Engineer: The target is a PRD domain-containing protein from Enterobacterales, with this sequence: MEQRLQILASANLISAEVHQGMLKVVNKLEQQWGLVIRNSQGQMAITHMANALMRCARGEPVAAMDNELFSEVVESELFERLQMINNDLLSEFSIQIPESEKTYLLSNLYALHLAQAD

The starting binder is a nanobody, numbered sequentially along its chain: QVQLVESGGGLVQAGGSLRLSCAASGFTVSSRIMGWYRQAPGKQRELVAAILRSGFLLYADFVEGRFTISRGNAKNTVYLQMNSLSVEDTAVYYCATILGRSGGKLVKYWGQGTQVTVSS

Predicted complex (target, then binder):
């Protein structure tokens, strides 16, 4: 988890700001939100978020997820919780994240909840 | 009453294939999120693949394109086609149905599991 973020930072693929903020994101997900993230889905979510932040810093956001697919996330019982988590994580960054990128961030948080073994 | 019954596990040589089945009763598989999970000895249970109600597919990164989850509506069954198996895929594989719960939690209902053993 943290080692991958260090590799990305050392390769100049993420900025120092994004690297430091993502370490706080890892801590928040585990310590404040109580999610098990030391797994495949957690690593994918962390890596995706770091890359999304770098895209947005460059002014190159991706288009939104397909509305039909994203509607499953919006209509889920989790949606308000996912929004609260996402807002809390993004509060570590000054980089502006457009709604189009948020569709993928929220969907990765949804998948992370599916990955919980509980 | 919700029941999930896995089958199709067994012993296979590395590079081989298996098709797992999860027969569901008490609900329609297309009306719920369905997932395959696995647990190797001494490890925590981990998500392998999921199929959402919309048909959207999720895979763990270790799948690397080798597995395919699907639904068979006529048989009310969820499948996991596993190709190019390696010894690291040895585990008990569990089918689950996944429900939202008030308070923003997901609750999973598990089958009994089917053993997959990959020999080198």
């Amino acid at each position: 988890m943290e080692q991958r973020l260090q590799i990305l930072a050392s390769a100049n693929l993420i900025s120092a700001e994004v690297h430091q903020g993502m370490l706080k994101v890892v801590n928040k997900l585990e310590q404040q939100w109580g999610l098990v993230i030391r797994n495949s889905q957690g690593q994918m979510a962390i890596t995706h978020m770091a890359n999304a932040l770098m895209r947005c810093a460059r002014g190159e956001p991706v288009a939104a997820m397909d509305n039909e697919l994203f509607s499953e996330v919006v209509e889920s019982e989790l949606f308000e919780r996912l929004q609260m988590i996402n807002n809390d994580l993004l509060s570590e960054f000054s980089i502006q994240i457009p709604e189009s990128e948020k569709t993928y961030l929220l969907s990765n948080l949804y998948a992370l909840h599916l990955a919980q073994a509980d | 009453q919700v029941q999930l019954v896995e089958s199709g596990g067994g012993l296979v040589q590395a590079g081989g294939s298996l098709r797992l089945s999860c027969a569901a009763s008490g609900f329609t598989v297309s009306s719920r999120i369905m997932g395959w999970y696995r647990q190797a000895p001494g490890k925590q249970r981990e998500l392998v693949a999921a199929i959402l109600r919309s048909g959207f597919l999720l895979y763990a990164d270790f799948v690397e394109g080798r597995f395919t989850i699907s639904r068979g509506n006529a048989k009310n069954t969820v499948y996991l086609q596993m190709n190019s198996l390696s010894v690291e895929d040895t585990a008990v594989y569990y089918c689950a149905t996944i429900l939202g719960r008030s308070g923003g939690k997901l609750v999973k209902y598990w089958g009994q599991g089917t053993q997959v053993t990959v020999s080198s």

Analyst: Every structure and effect here is computed rather than measured, resting on how a model judges the predicted interface.

Engineer: The binder's L52 rests against target E72 and Y110, and its F56 against target L69. Is the L52Q/F56Y mutant likely to gain or lose affinity?

Analyst: Likely neither; predicted affinity holds, and the start remains the working design. Q52 keeps target E72 but loses Y110, while Y56 still meets target L69. Binder R101 gains hydrogen bonds to target E77, but S54 loses its side-chain bond to target E72, and F62 leaves target S40. The gains and losses may cancel.

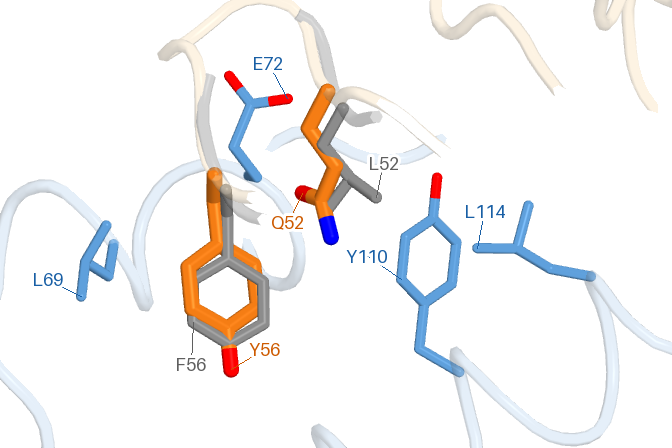
L52Q/F56Y is shown with old side chains in gray, new ones in orange, and target L69, E72, Y110 and L114 in blue. Only one of the repeated predictions is pictured each time, with dashes for its possible hydrogen bonds; the text goes by what most predictions agree on, which may be fewer bonds.

Engineer: In the binder's CDR3 loop, G104 grazes target E77, L78 and R81, and K108 hydrogen-bonds to the backbone of target Q116. How would binding shift with G104H/K108M?

Analyst: It would likely weaken sharply, and the binder can no longer be placed reliably. Methionine cannot donate lysine's hydrogen bond, and histidine may crowd the loop; either could be responsible.

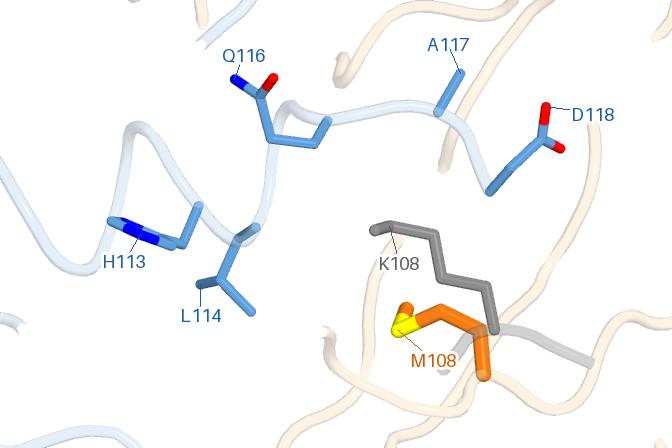
K108M is shown near target H113, Q116 and D118.

Engineer: Binder L57 has no consistent target contact, while I98 lies against target L114. Will L57P/I98V let the binder engage more strongly?

Analyst: No, far less strongly, by prediction, with no dependable binding arrangement. Proline may distort the backbone of CDR2, and the shorter valine may cover less of target L114.

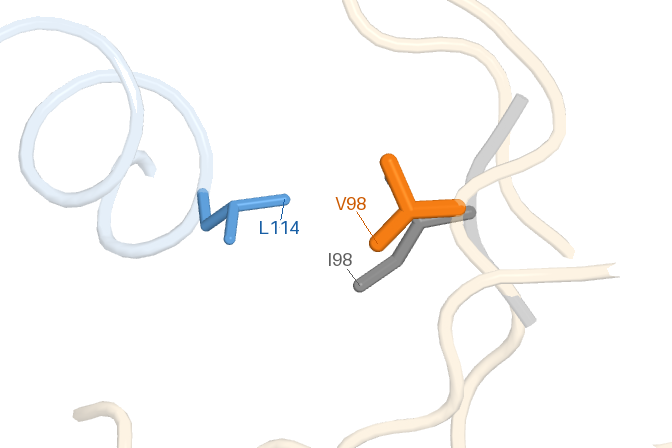
I98V is overlaid on the working design's pose beside target L114.

Engineer: Binder L106 nestles among target L78, H113 and L114, and L52 meets target E72 and Y110. Does L52F/L106P make the binder less sticky?

Analyst: Yes, much less sticky in the model, which leaves the new contacts uncertain. Proline probably sacrifices leucine's packing and constrains CDR3, though the larger phenylalanine could also interfere.

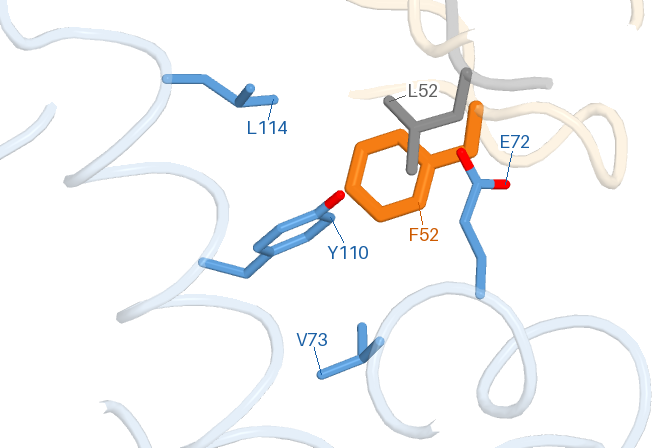
L52F is shown with target E72, V73, Y110 and L114.

Engineer: Binder G100 only brushes target E77. Paired with that same swap beside target E72 and Y110, as L52F/G100R, in which direction does it push binding?

Analyst: Steeply downward, as predicted, and no trustworthy complex emerges. Both mutants carrying L52F fare badly, which casts suspicion on the ring, but neither isolates it. Losing glycine's flexibility could matter too.

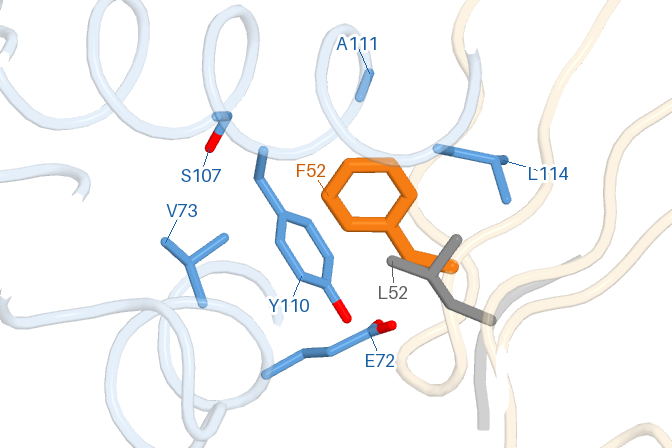
L52F is shown among target E72, S107, Y110 and A111.

Engineer: Binder S54 hydrogen-bonds to target E72 through both backbone and side chain, and L106 contacts target L78, H113 and L114. Does S54W/L106W reduce the hold?

Analyst: Yes, the predicted hold is greatly reduced, and the binder's position becomes unclear. Two tryptophans may be more bulk than these closely fitted sites can take.

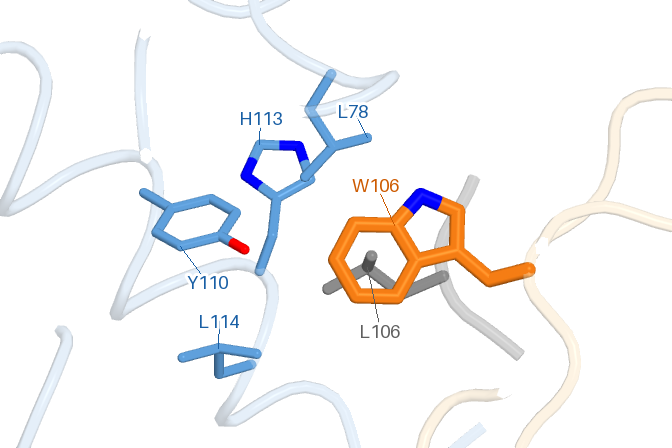
L106W is overlaid on the working design's pose near target L78, Y110, H113 and L114.

Engineer: Binder L58 sits on target A111, and K105 skims target L78. Is L58I/K105R likely to gain or lose affinity?

Analyst: It is predicted to gain affinity, and becomes the working design. I58 and R105 keep the same partners, while binder L47 adds contact with target L114, and binder K108 with target D118. Both swaps preserve chemical character and may let the binder settle more snugly, though neither can be credited alone.

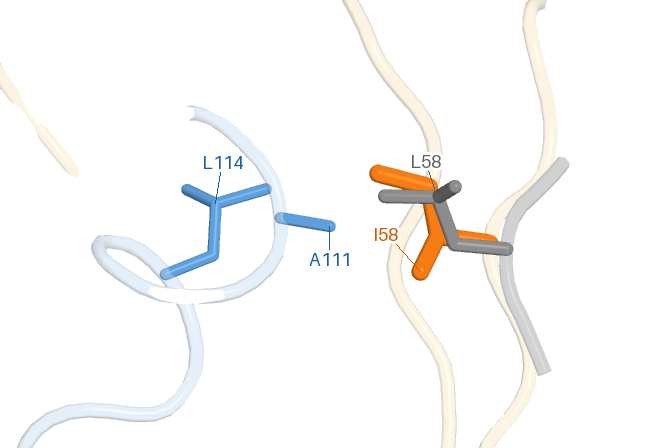
L58I is shown beside target A111 and L114.

Engineer: In that design, M34 makes no lasting target contact, and G100 lightly touches target E77. How would binding shift with M34N/G100R?

Analyst: It is expected to weaken greatly, with no reliable placement. Residue 34 usually faces a nanobody's core, so polar asparagine may unsettle the fold. G100R also recurs in a large loss, again with a partner.

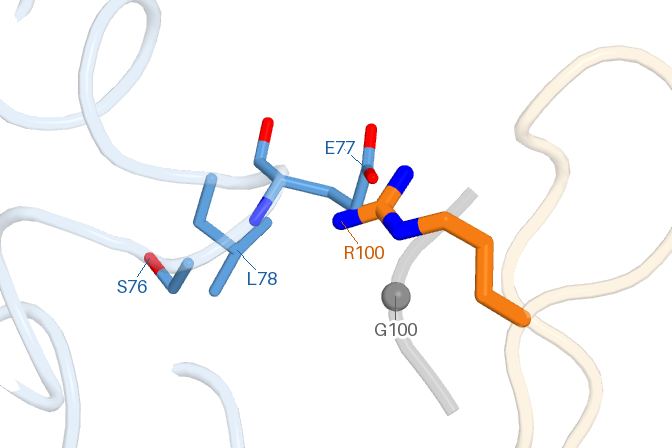
G100R is overlaid on the working design's pose near target S76, E77 and L78.

Engineer: Binder R53 lies against target E72, forming a salt bridge and a backbone hydrogen bond, while L106 contacts target L78, H113 and L114. Will R53K/L106G engage more strongly?

Analyst: No, the model has it engaging far less strongly and cannot settle on a complex. Lysine keeps the positive charge, whereas glycine removes the whole hydrophobic side chain, making L106G the likelier cause.

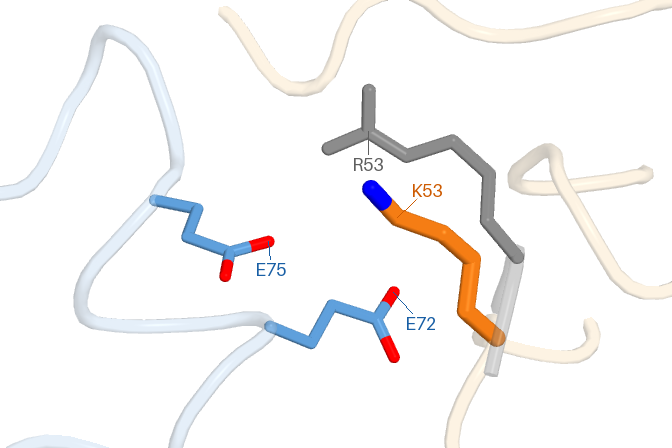
R53K is shown with target E72 and E75.

Engineer: Binder L52 now leans on target E72, and R101 just reaches target E77. Is the L52W/R101H mutant less sticky?

Analyst: Yes, it is predicted to be far less sticky, with its contacts unresolved. That fits limited room for an aromatic ring at binder position 52, although the histidine may contribute.

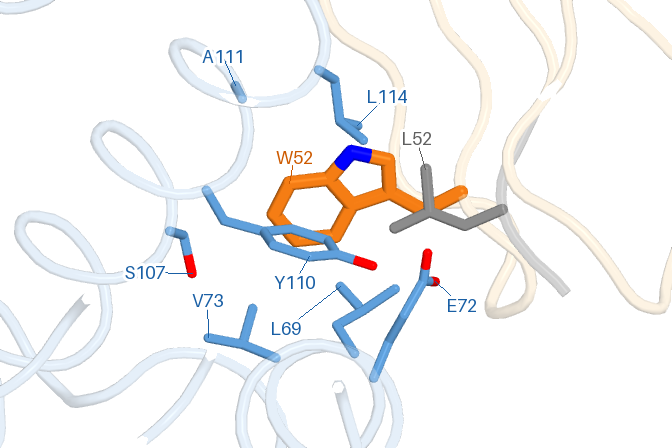
L52W is shown among target L69, E72, V73 and Y110.

Engineer: Binder A50 grazes target L114, and F56 rests on target L69. In which direction does A50K/F56Y push binding?

Analyst: Far downward in the prediction, leaving no credible arrangement. F56Y is tolerated alongside L52Q, so suspicion falls on A50K, which would put a long, charged side chain beside the target's hydrophobic L114.

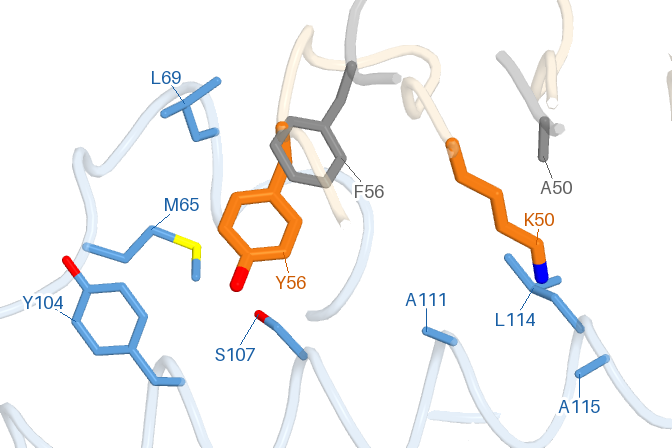
A50K/F56Y is shown with target M65, L69, A111 and L114.

Engineer: Binder R53 and S54 both hydrogen-bond to target E72, and R53 adds a salt bridge. Does R53S/S54I reduce the hold?

Analyst: Yes, the computed hold drops severely, and the binding geometry is uncertain. Serine gives up the charge pairing, while isoleucine removes a hydroxyl and branches close to the backbone, possibly straining the loop.

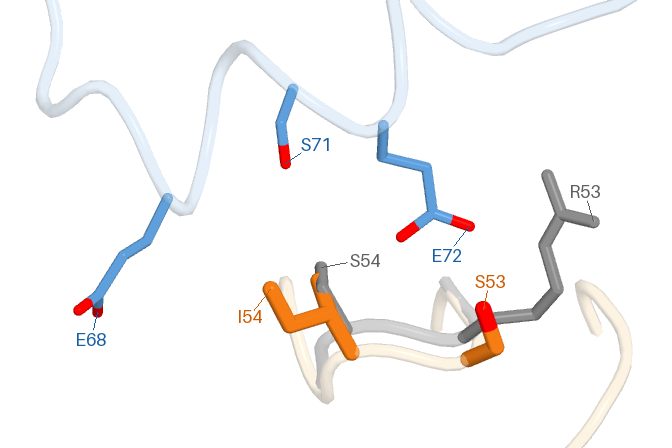
R53S/S54I is overlaid on the working design's pose near target E68, S71 and E72.

Engineer: Binder L52 contacts target E72, and I58 covers target A111. Is L52R/I58F likely to gain or lose affinity?

Analyst: It is predicted to lose a great deal, with no convincing fit. Arginine could in principle pair with target E72, but both swaps add bulk, which may not fit against the target's helices.

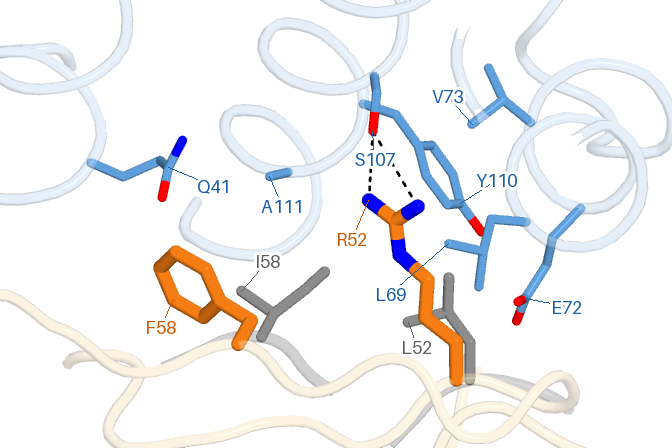
L52R/I58F is shown with target Q41, E72, Y110 and A111.

Engineer: In CDR1, binder I33 lies against target Y110 and L114, while CDR3's R105 brushes target L78. How would binding shift with I33K/R105I?

Analyst: The model expects it to weaken drastically and cannot place the binder with confidence. Burying lysine's charge against that nonpolar patch is a plausible cost, though losing the arginine may also count.

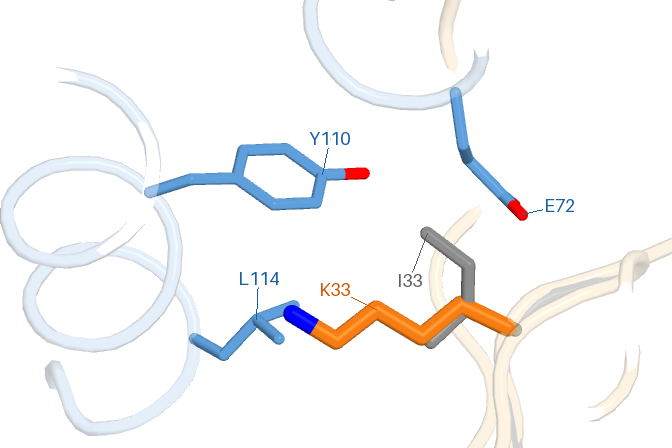
I33K is overlaid on the working design's pose near target E72, Y110 and L114.

Engineer: Binder A50 and I98 both meet target L114, the alanine only faintly. Will A50M/I98M let the binder engage more strongly?

Analyst: No, much less strongly in the prediction, and the new contacts cannot be read reliably. Methionine is hydrophobic too, so shape and length seem to matter around target L114, beyond greasiness alone.

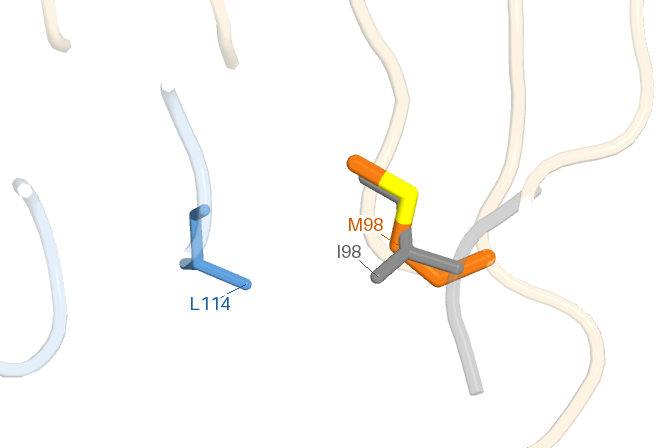
I98M is shown beside target L114.

Engineer: Binder R53 pairs with target E72, and G104 skirts target E77, L78 and R81. Does R53Y/G104K make the binder less sticky?

Analyst: Yes, far less sticky as modelled, with no well-defined complex. Tyrosine cannot form the salt bridge, and lysine may disturb a turn that needs glycine. The two effects cannot be separated.

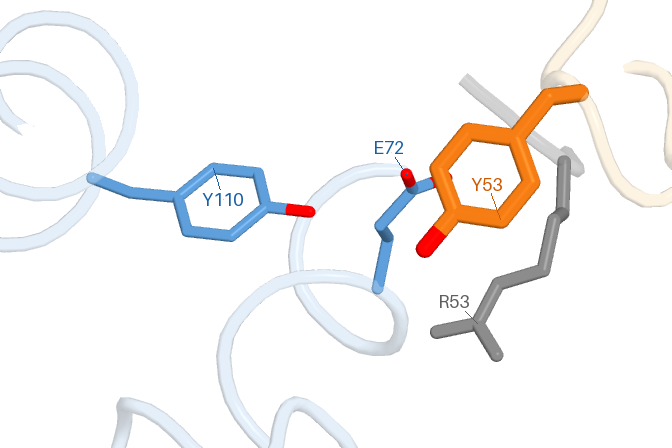
R53Y is shown with target E72 and Y110.

Engineer: Binder S54 hydrogen-bonds to target E72, and R101 makes only glancing contact with target E77. In which direction does S54L/R101L push binding?

Analyst: Upward, by prediction, and this mutant becomes the working design. L54 gives up the side-chain hydrogen bond but keeps the backbone one and lies against target E72. L101 settles onto target E77 and L78. Binder F56 also gains target M65, while I33 loses target L114. Added nonpolar packing, perhaps along the glutamates' carbon stems, may explain the gain, though either swap could dominate.

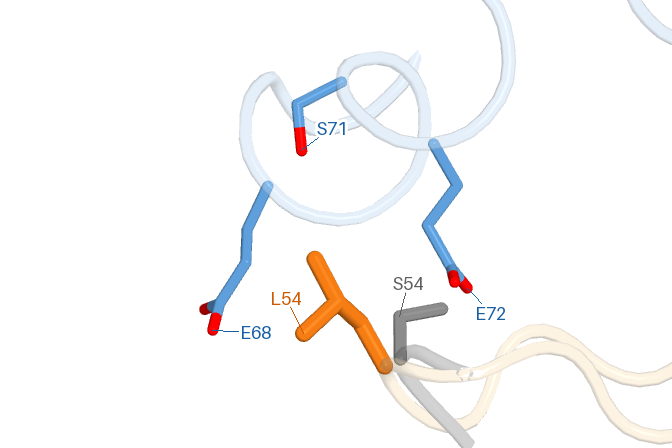
S54L is shown with target E68, S71 and E72.

Engineer: Which design ranks best overall?

Analyst: The one carrying S54L/L58I/R101L/K105R, which has a confidently modelled interface and is predicted to bind far better than the start: QVQLVESGGGLVQAGGSLRLSCAASGFTVSSRIMGWYRQAPGKQRELVAAILRLGFLIYADFVEGRFTISRGNAKNTVYLQMNSLSVEDTAVYYCATILGLSGGRLVKYWGQGTQVTVSS

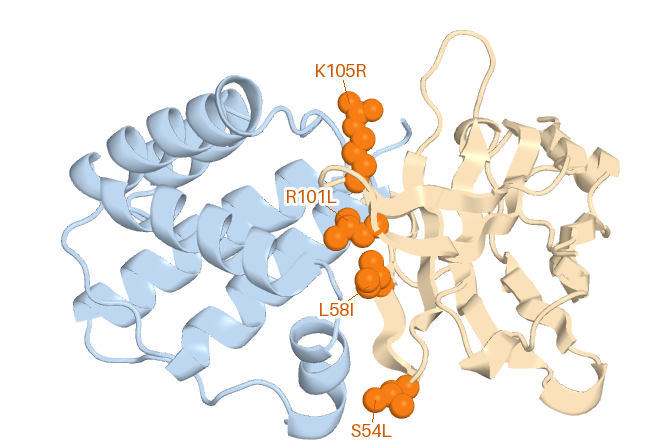
The final complex is shown with the target in pale blue, the binder in pale orange, and side chains that differ from the start as orange spheres.

Engineer: What does this target want from a binder?

Analyst: The predictions favor medium-sized aliphatic side chains on and beside its helices. Binder I98 and L106 cover target L114, with L106 also reaching target L78 and H113. Binder I33 and L52 meet target Y110, I58 meets target A111, and leucines at 54 and 101 lie along target E72 and E77 respectively. An aromatic ring suits binder position 56, against target M65, L69 and S107.

Polar anchors complete the modelled interface. The backbones of binder R53 and L54 bond to target E72, while binder Y37 and K108 bond to the backbones of target L114 and Q116. In the framework, D61 bonds to target S40, with packing from F62 and L47 nearby.

The predictions disfavor mutants with aromatics or arginine at binder position 52, lysine at 33, long side chains at 50, proline at 57, or replacements of M34, R53, I98, G100, G104 or L106. Because every swap comes paired with another, these cautions are inferences, best supported where different pairings agree.